# Side-chain replacements in a minibinder against a type-4 uracil-DNA glycosylase

Tyr167 stood out on the target, a type-4 uracil-DNA glycosylase from Eubacteriales: in the starting complex, this helical residue was surrounded by nonpolar and aromatic binder side chains. Elsewhere, the target's Arg60, Arg88, Arg94 and Arg168 paired with acidic residues of the 65-residue binder. Every structure and binding outcome described here was computed, and none was measured.

Target sequence: MKKIPGIYRQWTESLQKHGYEPEELVFGAGNPEAEVLLIGEAPGAEEVAAGEPFVGKAGRNLNEFLSATGIAREMLYITNVVKFRPYRVSASGRKSNRPPSKKEIALCARCLEEEISAVAPKVIVTLGNTALQAVLGEEMRIGSCHGIVQAAQTPVFPLYHPASIIYRPSLREEYARDMDRLRLYLKRNLS

Starting binder sequence: MTLEEEFWSLAKKLSPVDRKFMEELFEKYKDDPEILEMLVDAVDNVVNGQLSSLEDYVDFPAGSI

Predicted starting complex, target first:
Amino acid sequence: MKKIPGIYRQWTESLQKHGYEPEELVFGAGNPEAEVLLIGEAPGAEEVAAGEPFVGKAGRNLNEFLSATGIAREMLYITNVVKFRPYRVSASGRKSNRPPSKKEIALCARCLEEEISAVAPKVIVTLGNTALQAVLGEEMRIGSCHGIVQAAQTPVFPLYHPASIIYRPSLREEYARDMDRLRLYLKRNLS
Amino acid sequence: MTLEEEFWSLAKKLSPVDRKFMEELFEKYKDDPEILEMLVDAVDNVVNGQLSSLEDYVDFPAGSI
């Protein structure tokens, strides 16, 4: 079984052949023996600048929910489906974030599979539809299953992406309830 | 062009439902430049066909912004 450092060395080379320079890449971080693996969508500008996942606005939202439920971020492994920042250049010349394309997701899919195998978590937490679909299939819809554990080889606990609250503030209360359900699931199944 | 000017330039191209929704978010967050940039990105993506609607953005928010 490949170990995390070897996986990322290999994928740095592979993605460079597809035109992505190493400094554009953001891989996973955290406890490589974590029982809980969080999978988000893709890095943004702050993540690329830092070389770490979930350090921007969505990362701060995530930290607030983790803190409120007593889940220690340092005990997790955190990654994204796509290992680089999807963007387009706006009419004003600004780099505008966009969701990753199917081709970009496919390009990184085996890297994600290798991360899951290497971390060997007891539960996968998906953040948003992209991660949910990458792990459980394209028919999955976050609105239908958020906060309800999904049976799979490794159980999957789907959550809305932490950034979703910005676009729909009414989700905040639902998100807090889902995080409490996650806390209870972890207490019952991992302690 | 300021982020506010860019927002309004793009928002006028949205459907009436999406425009009303984004105007409410803009008013809520207009004093937060980080979030305002996220809103401009969302409108830009809908207007330029990267997403079919703002509801998709709740399910597929662009990156770990």

All replacements were made in the binder. Each mutant was built on, and compared with, the running best, initially the starting design.

## Leucine 25 to methionine, glutamate 34 to lysine, aspartate 44 to glutamate

Leu25, in helix 2, packed on target Tyr167 and Pro169. In helix 3, Glu34 formed a salt bridge with target Arg60, while Asp44 bonded to target Arg88 and Ser96. Predicted affinity fell, and the mutant was discarded. Glu44 still paired with Arg88, but Met25 lost Tyr167 and Lys34 lost Arg60. Either loss could have contributed.

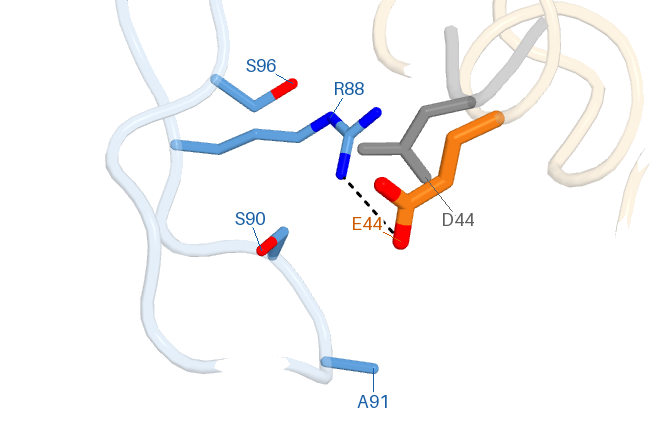
Aspartate 44 to glutamate near target Arg88, Ser90 and Ser96, with the old side chain gray, the new one orange and target residues blue. Dashes in these pictures mark polar contacts in a single prediction; the text follows the consensus of the predictions, so the two can differ.

## Valine 58 to tyrosine

Val58, in helix 4, packed on target Tyr160, Tyr167 and Arg168, its backbone hydrogen-bonding to Ser164. Tyrosine was computed to be favorable and entered the running best. It kept those contacts except Tyr160, and the binder's distant Glu6 gained a hydrogen bond to target Ser90. The local contacts did not explain the gain.

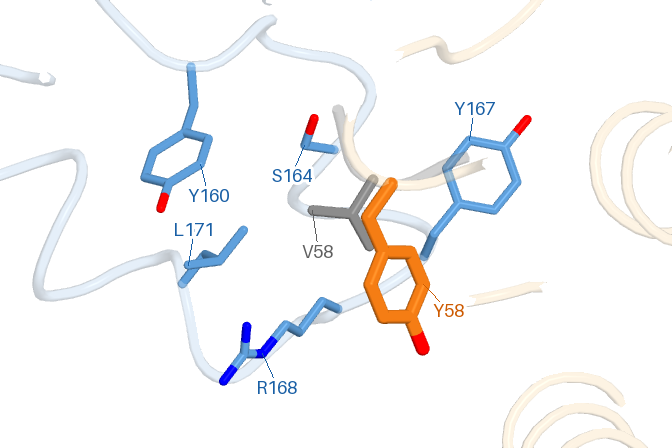
Valine 58 to tyrosine beside target Tyr160, Ser164, Tyr167 and Arg168.

## Leucine 39 to phenylalanine

Leu39 rested on target Tyr167 from helix 3. Phenylalanine was predicted to diminish binding sharply, so leucine stayed. The ring reached target Ile166 as well, but the binder's Phe21 and Ala42 lost Tyr167. Extra bulk probably disturbed a closely fitted cluster.

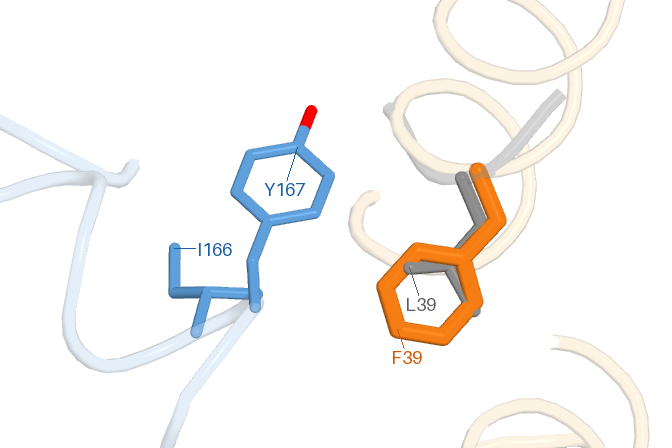
Leucine 39 to phenylalanine beside target Ile166 and Tyr167.

## Glutamate 37 to alanine

Glu37, in helix 3, lay against target Arg94 in a salt bridge. Predicted affinity was essentially unchanged, and the running best stood. Alanine scarcely reached the arginine, suggesting that this bridge was dispensable, perhaps because the binder's Glu6 and Asp41 also paired with Arg94.

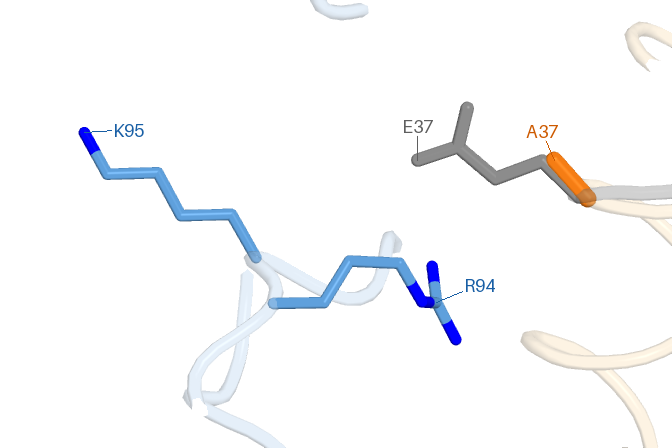
Glutamate 37 to alanine near target Arg94 and Lys95.

## Glutamate 37 to glutamine, aspartate 41 to leucine, phenylalanine 60 to tyrosine

Like Glu37, its helix neighbor Asp41 paired with target Arg94; it also hydrogen-bonded to Ser96 and the Asn97 backbone. The binder's loop residue Phe60 packed on target Pro99, Asn129 and Gln133. This mutant was far inferior by the score and was dropped. Tyr60 added a hydrogen bond to Gln133, but both salt bridges vanished, along with the hydrogen bonds from position 41. Since Glu37 had seemed dispensable, placing nonpolar leucine in that polar network was a plausible, though unisolated, cause.

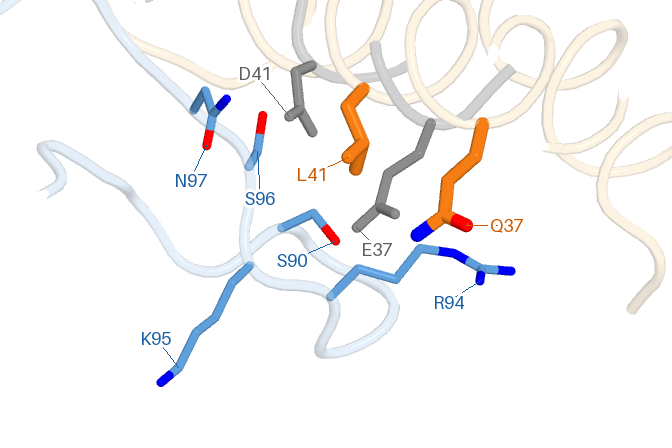
Aspartate 41 to leucine and glutamate 37 to glutamine near target Arg94, Ser96 and Asn97.

## Glutamate 34 to asparagine, glutamate 37 to aspartate, phenylalanine 60 to tyrosine

Glu34 engaged target Lys57 and Arg60, Glu37 paired with Arg94, and Phe60 lay on Pro99, Asn129 and Gln133. Predicted affinity fell steeply, leaving the running best in place. Asp37 kept its bridge and Tyr60 hydrogen-bonded to Asn129 and Gln133, but the shorter, neutral Asn34 lost Arg60. That loss may have mattered, although Tyr60, shared with the preceding mutant, was also suspect.

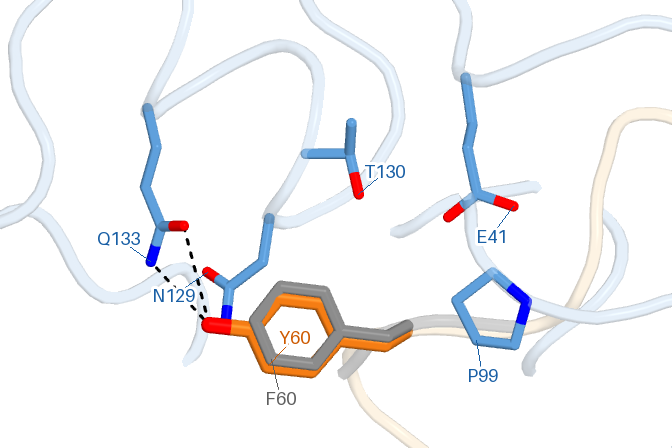
Phenylalanine 60 to tyrosine near target Pro99, Asn129 and Gln133.

## Leucine 25 to histidine

Leu25 spanned target Tyr167 and Pro169. Histidine was computed to be unfavorable and was not retained. It packed on Tyr167 and hydrogen-bonded to its backbone, but both it and the binder's Lys28 lost Pro169. Like methionine earlier, it covered only part of the patch, suggesting that leucine's branched shape fitted better.

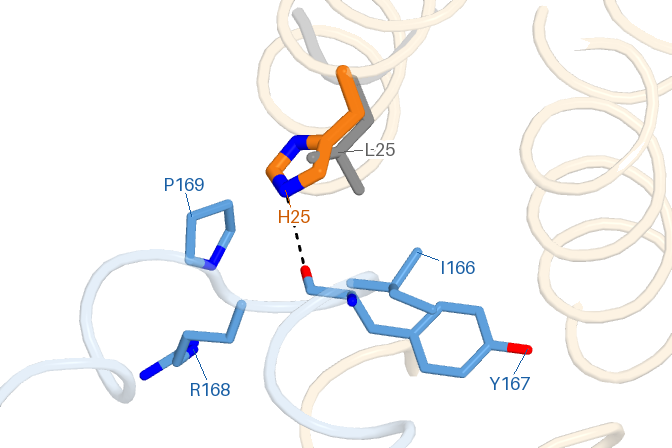
Leucine 25 to histidine beside target Tyr167 and Pro169.

## Leucine 51 to tyrosine, aspartate 59 to leucine, phenylalanine 60 to serine

Leu51, in a loop, only grazed target Pro99. Asp59, in helix 4, touched target Asn129 and Ile142, while Phe60 covered Pro99, Asn129 and Gln133. Together the replacements were predicted to boost binding, and all were carried forward. Tyr51 settled on Pro99, Leu59 met target Tyr160, and Ser60 still touched Asn129. Aromatic rings pack well against proline, and leucine suits a nonpolar surface better than aspartate, but no replacement could be credited individually.

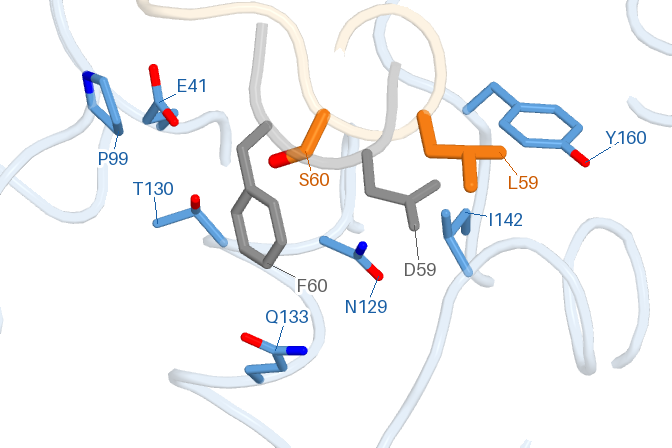
Aspartate 59 to leucine and phenylalanine 60 to serine near target Asn129, Ile142 and Tyr160.

## Aspartate 44 to glutamate, tyrosine 58 to valine, serine 60 to phenylalanine

Asp44 bonded to target Arg88 and Ser96, Tyr58 now packed on Arg168 and Leu171, and Ser60 touched Asn129. Predicted affinity fell, and none of these replacements was kept. Glu44 shifted its salt bridge to target Arg94, Val58 packed on Tyr167, and Phe60 reached Ile142. The binder's Val40, Asn48 and Ala62 lost contacts, so the longer acid or the restored ring may have displaced neighbors.

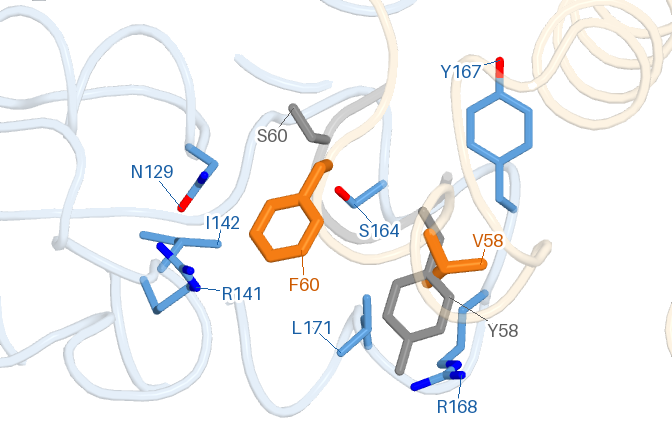
Tyrosine 58 to valine and serine 60 to phenylalanine near target Asn129, Ile142, Tyr167 and Arg168.

## Alanine 62 to glycine

Ala62, in the binder's tail, packed on target Asn97, Arg98 and Pro99. The glycine mutant was inferior by the score and was set aside. It gained a backbone hydrogen bond to target Glu41 but lost that packing. The methyl group probably both filled space and restrained the loop.

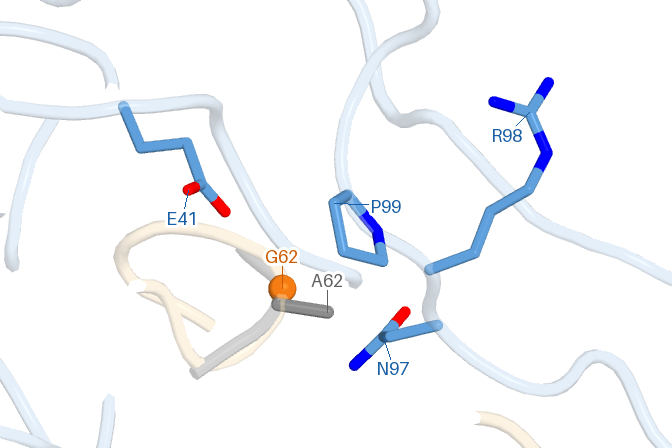
Alanine 62 to glycine near target Glu41, Asn97, Arg98 and Pro99.

## Tyrosine 58 to valine

Tyr58 lay against target Arg168 and Leu171. On its own, the reversion was predicted to boost binding, and it became the running best. Val58 packed on target Tyr167 and Arg168, and the binder's Ile65 gained contacts with target Asn80 and His161. The preference at position 58 had reversed, apparently because of the intervening replacements at 51, 59 and 60. The result also implicated Glu44 or Phe60 in the earlier triple mutant containing this reversion.

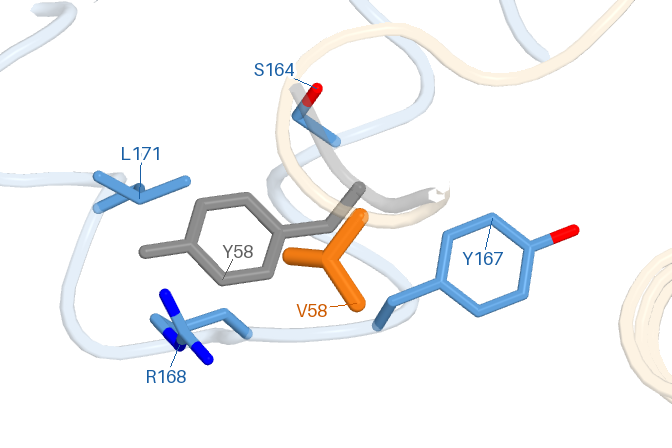
Tyrosine 58 to valine beside target Tyr167, Arg168 and Leu171.

## Glutamate 34 to isoleucine, asparagine 45 to arginine, valine 58 to arginine

Glu34 paired with target Arg60, Asn45 in helix 3 hydrogen-bonded to the target's Asn97 backbone, and Val58 packed on Tyr167 and Arg168. The combination was computed to be highly unfavorable and was rejected. The binder could not be placed reliably, so new contacts were unknown. Removing an acid and adding two arginines may have caused repulsion from this arginine-rich surface.

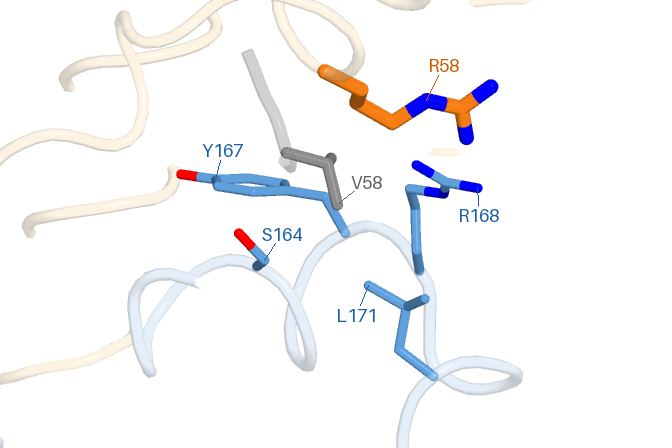
Valine 58 to arginine near target Ser164, Tyr167 and Arg168.

## Aspartate 44 to glutamine

Asp44 held a salt bridge to target Arg88 and a hydrogen bond to Ser96. The mutant was about level by the score, and aspartate remained. Glutamine lost both bonds and merely brushed target Ser90 and Ser96, implying that they contributed little overall.

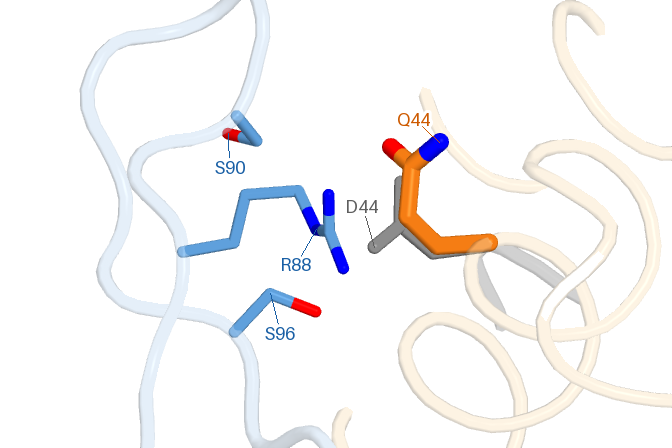
Aspartate 44 to glutamine near target Arg88, Ser90 and Ser96.

## Phenylalanine 21 to tryptophan

Phe21, in helix 2, made only glancing contact with target Tyr167. Predicted affinity rose, and tryptophan joined the running best. It hydrogen-bonded to the Tyr167 backbone and packed on target Arg168. Indole offers a larger face and an NH donor that phenylalanine lacks, which probably explained the gain.

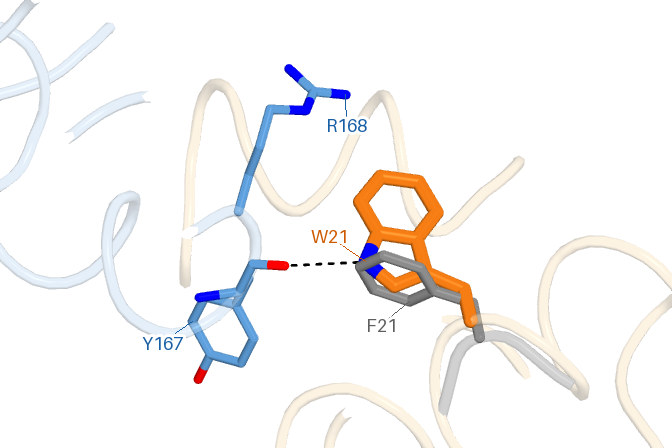
Phenylalanine 21 to tryptophan beside target Tyr167 and Arg168.

## Glutamate 6 to valine

Glu6, in helix 1, bonded to target Ser90, Ser92 and Arg94. Valine was computed to be roughly neutral and was not adopted. It made only faint contact with Arg94. The lost bonds may have been worth little, or been offset by the binder's Met38 gaining contacts with target Ala163 and Tyr167.

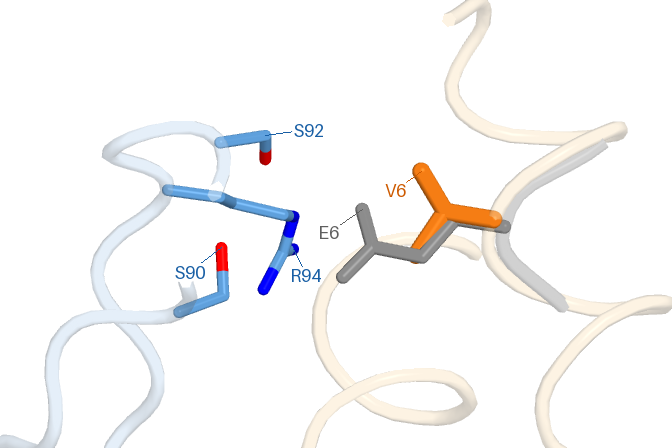
Glutamate 6 to valine near target Ser90, Ser92 and Arg94.

## Proline 61 to alanine

Pro61, in the binder's tail, nestled against target His161, Ala163, Ser164 and Tyr167. Alanine was predicted to diminish binding greatly, and proline was kept. Ala61 touched target Pro99 instead, while the binder's Glu55 and Val58 lost their bonds to Arg168 and Ser164. The rigid ring probably both fitted this surface and positioned the adjoining helix.

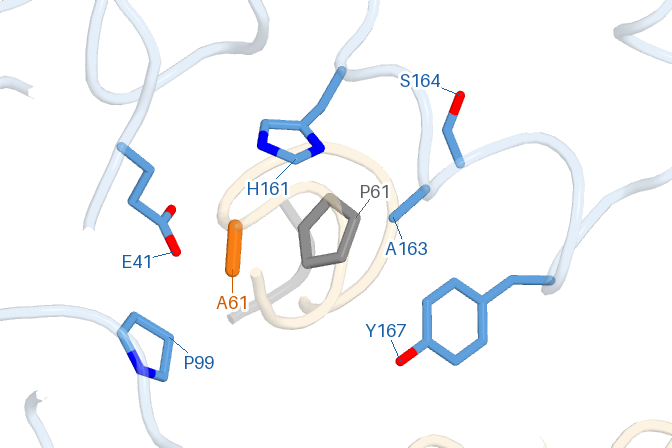
Proline 61 to alanine near target Pro99, His161, Ala163, Ser164 and Tyr167.

## Valine 43 to alanine, glutamine 50 to alanine, leucine 54 to methionine

Val43 in helix 3 and Leu54 in helix 4 had no persistent target contacts, while the loop residue Gln50 touched target Pro99. The mutant was superior by the score and became the running best. Ala43 stayed clear of the target, Ala50 kept Pro99, and Met54 reached target Tyr167. Flexible methionine may have completed the packing around that ring, though the alanines could also have helped.

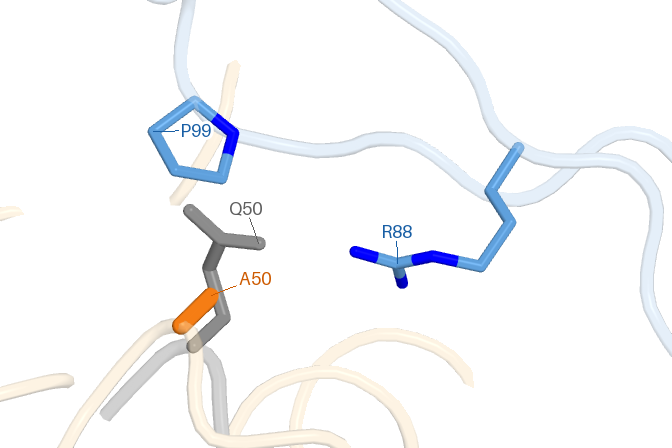
Glutamine 50 to alanine near target Arg88 and Pro99.

## The final design and the target's preferences

This last mutant was the best overall, with a confidently modelled interface and predicted affinity far above that of the start. It differed by Trp21, Ala43, Ala50, Tyr51, Met54, Leu59 and Ser60.

Final binder sequence: MTLEEEFWSLAKKLSPVDRKWMEELFEKYKDDPEILEMLVDAADNVVNGAYSSMEDYVLSPAGSI

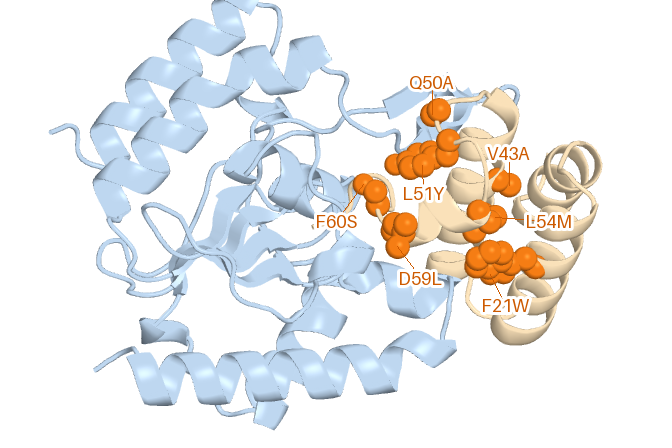
The final complex, with the target pale blue, the binder pale orange and side chains differing from the start as orange spheres.

The predictions favored closely fitted packing around target Tyr167: binder leucines at 25 and 39, rigid proline at 61, and tryptophan at 21 for its added backbone hydrogen bond. Alanine was preferred to glycine at 62. Tyr51, Met54, Leu59 and Ser60 were supported only in combinations, and the choice between valine and tyrosine at 58 depended on context.

Against the target's arginines, the predictions favored keeping binder Glu34 and Asp41, although both were replaced only alongside other residues. The acids at 6, 37 and 44 were individually dispensable. The changes to avoid, by these predictions, were extra bulk at 39, histidine at 25, a smaller and more flexible residue at 61 or 62 and, less certainly, tyrosine at 60 or added positive charge facing this basic surface.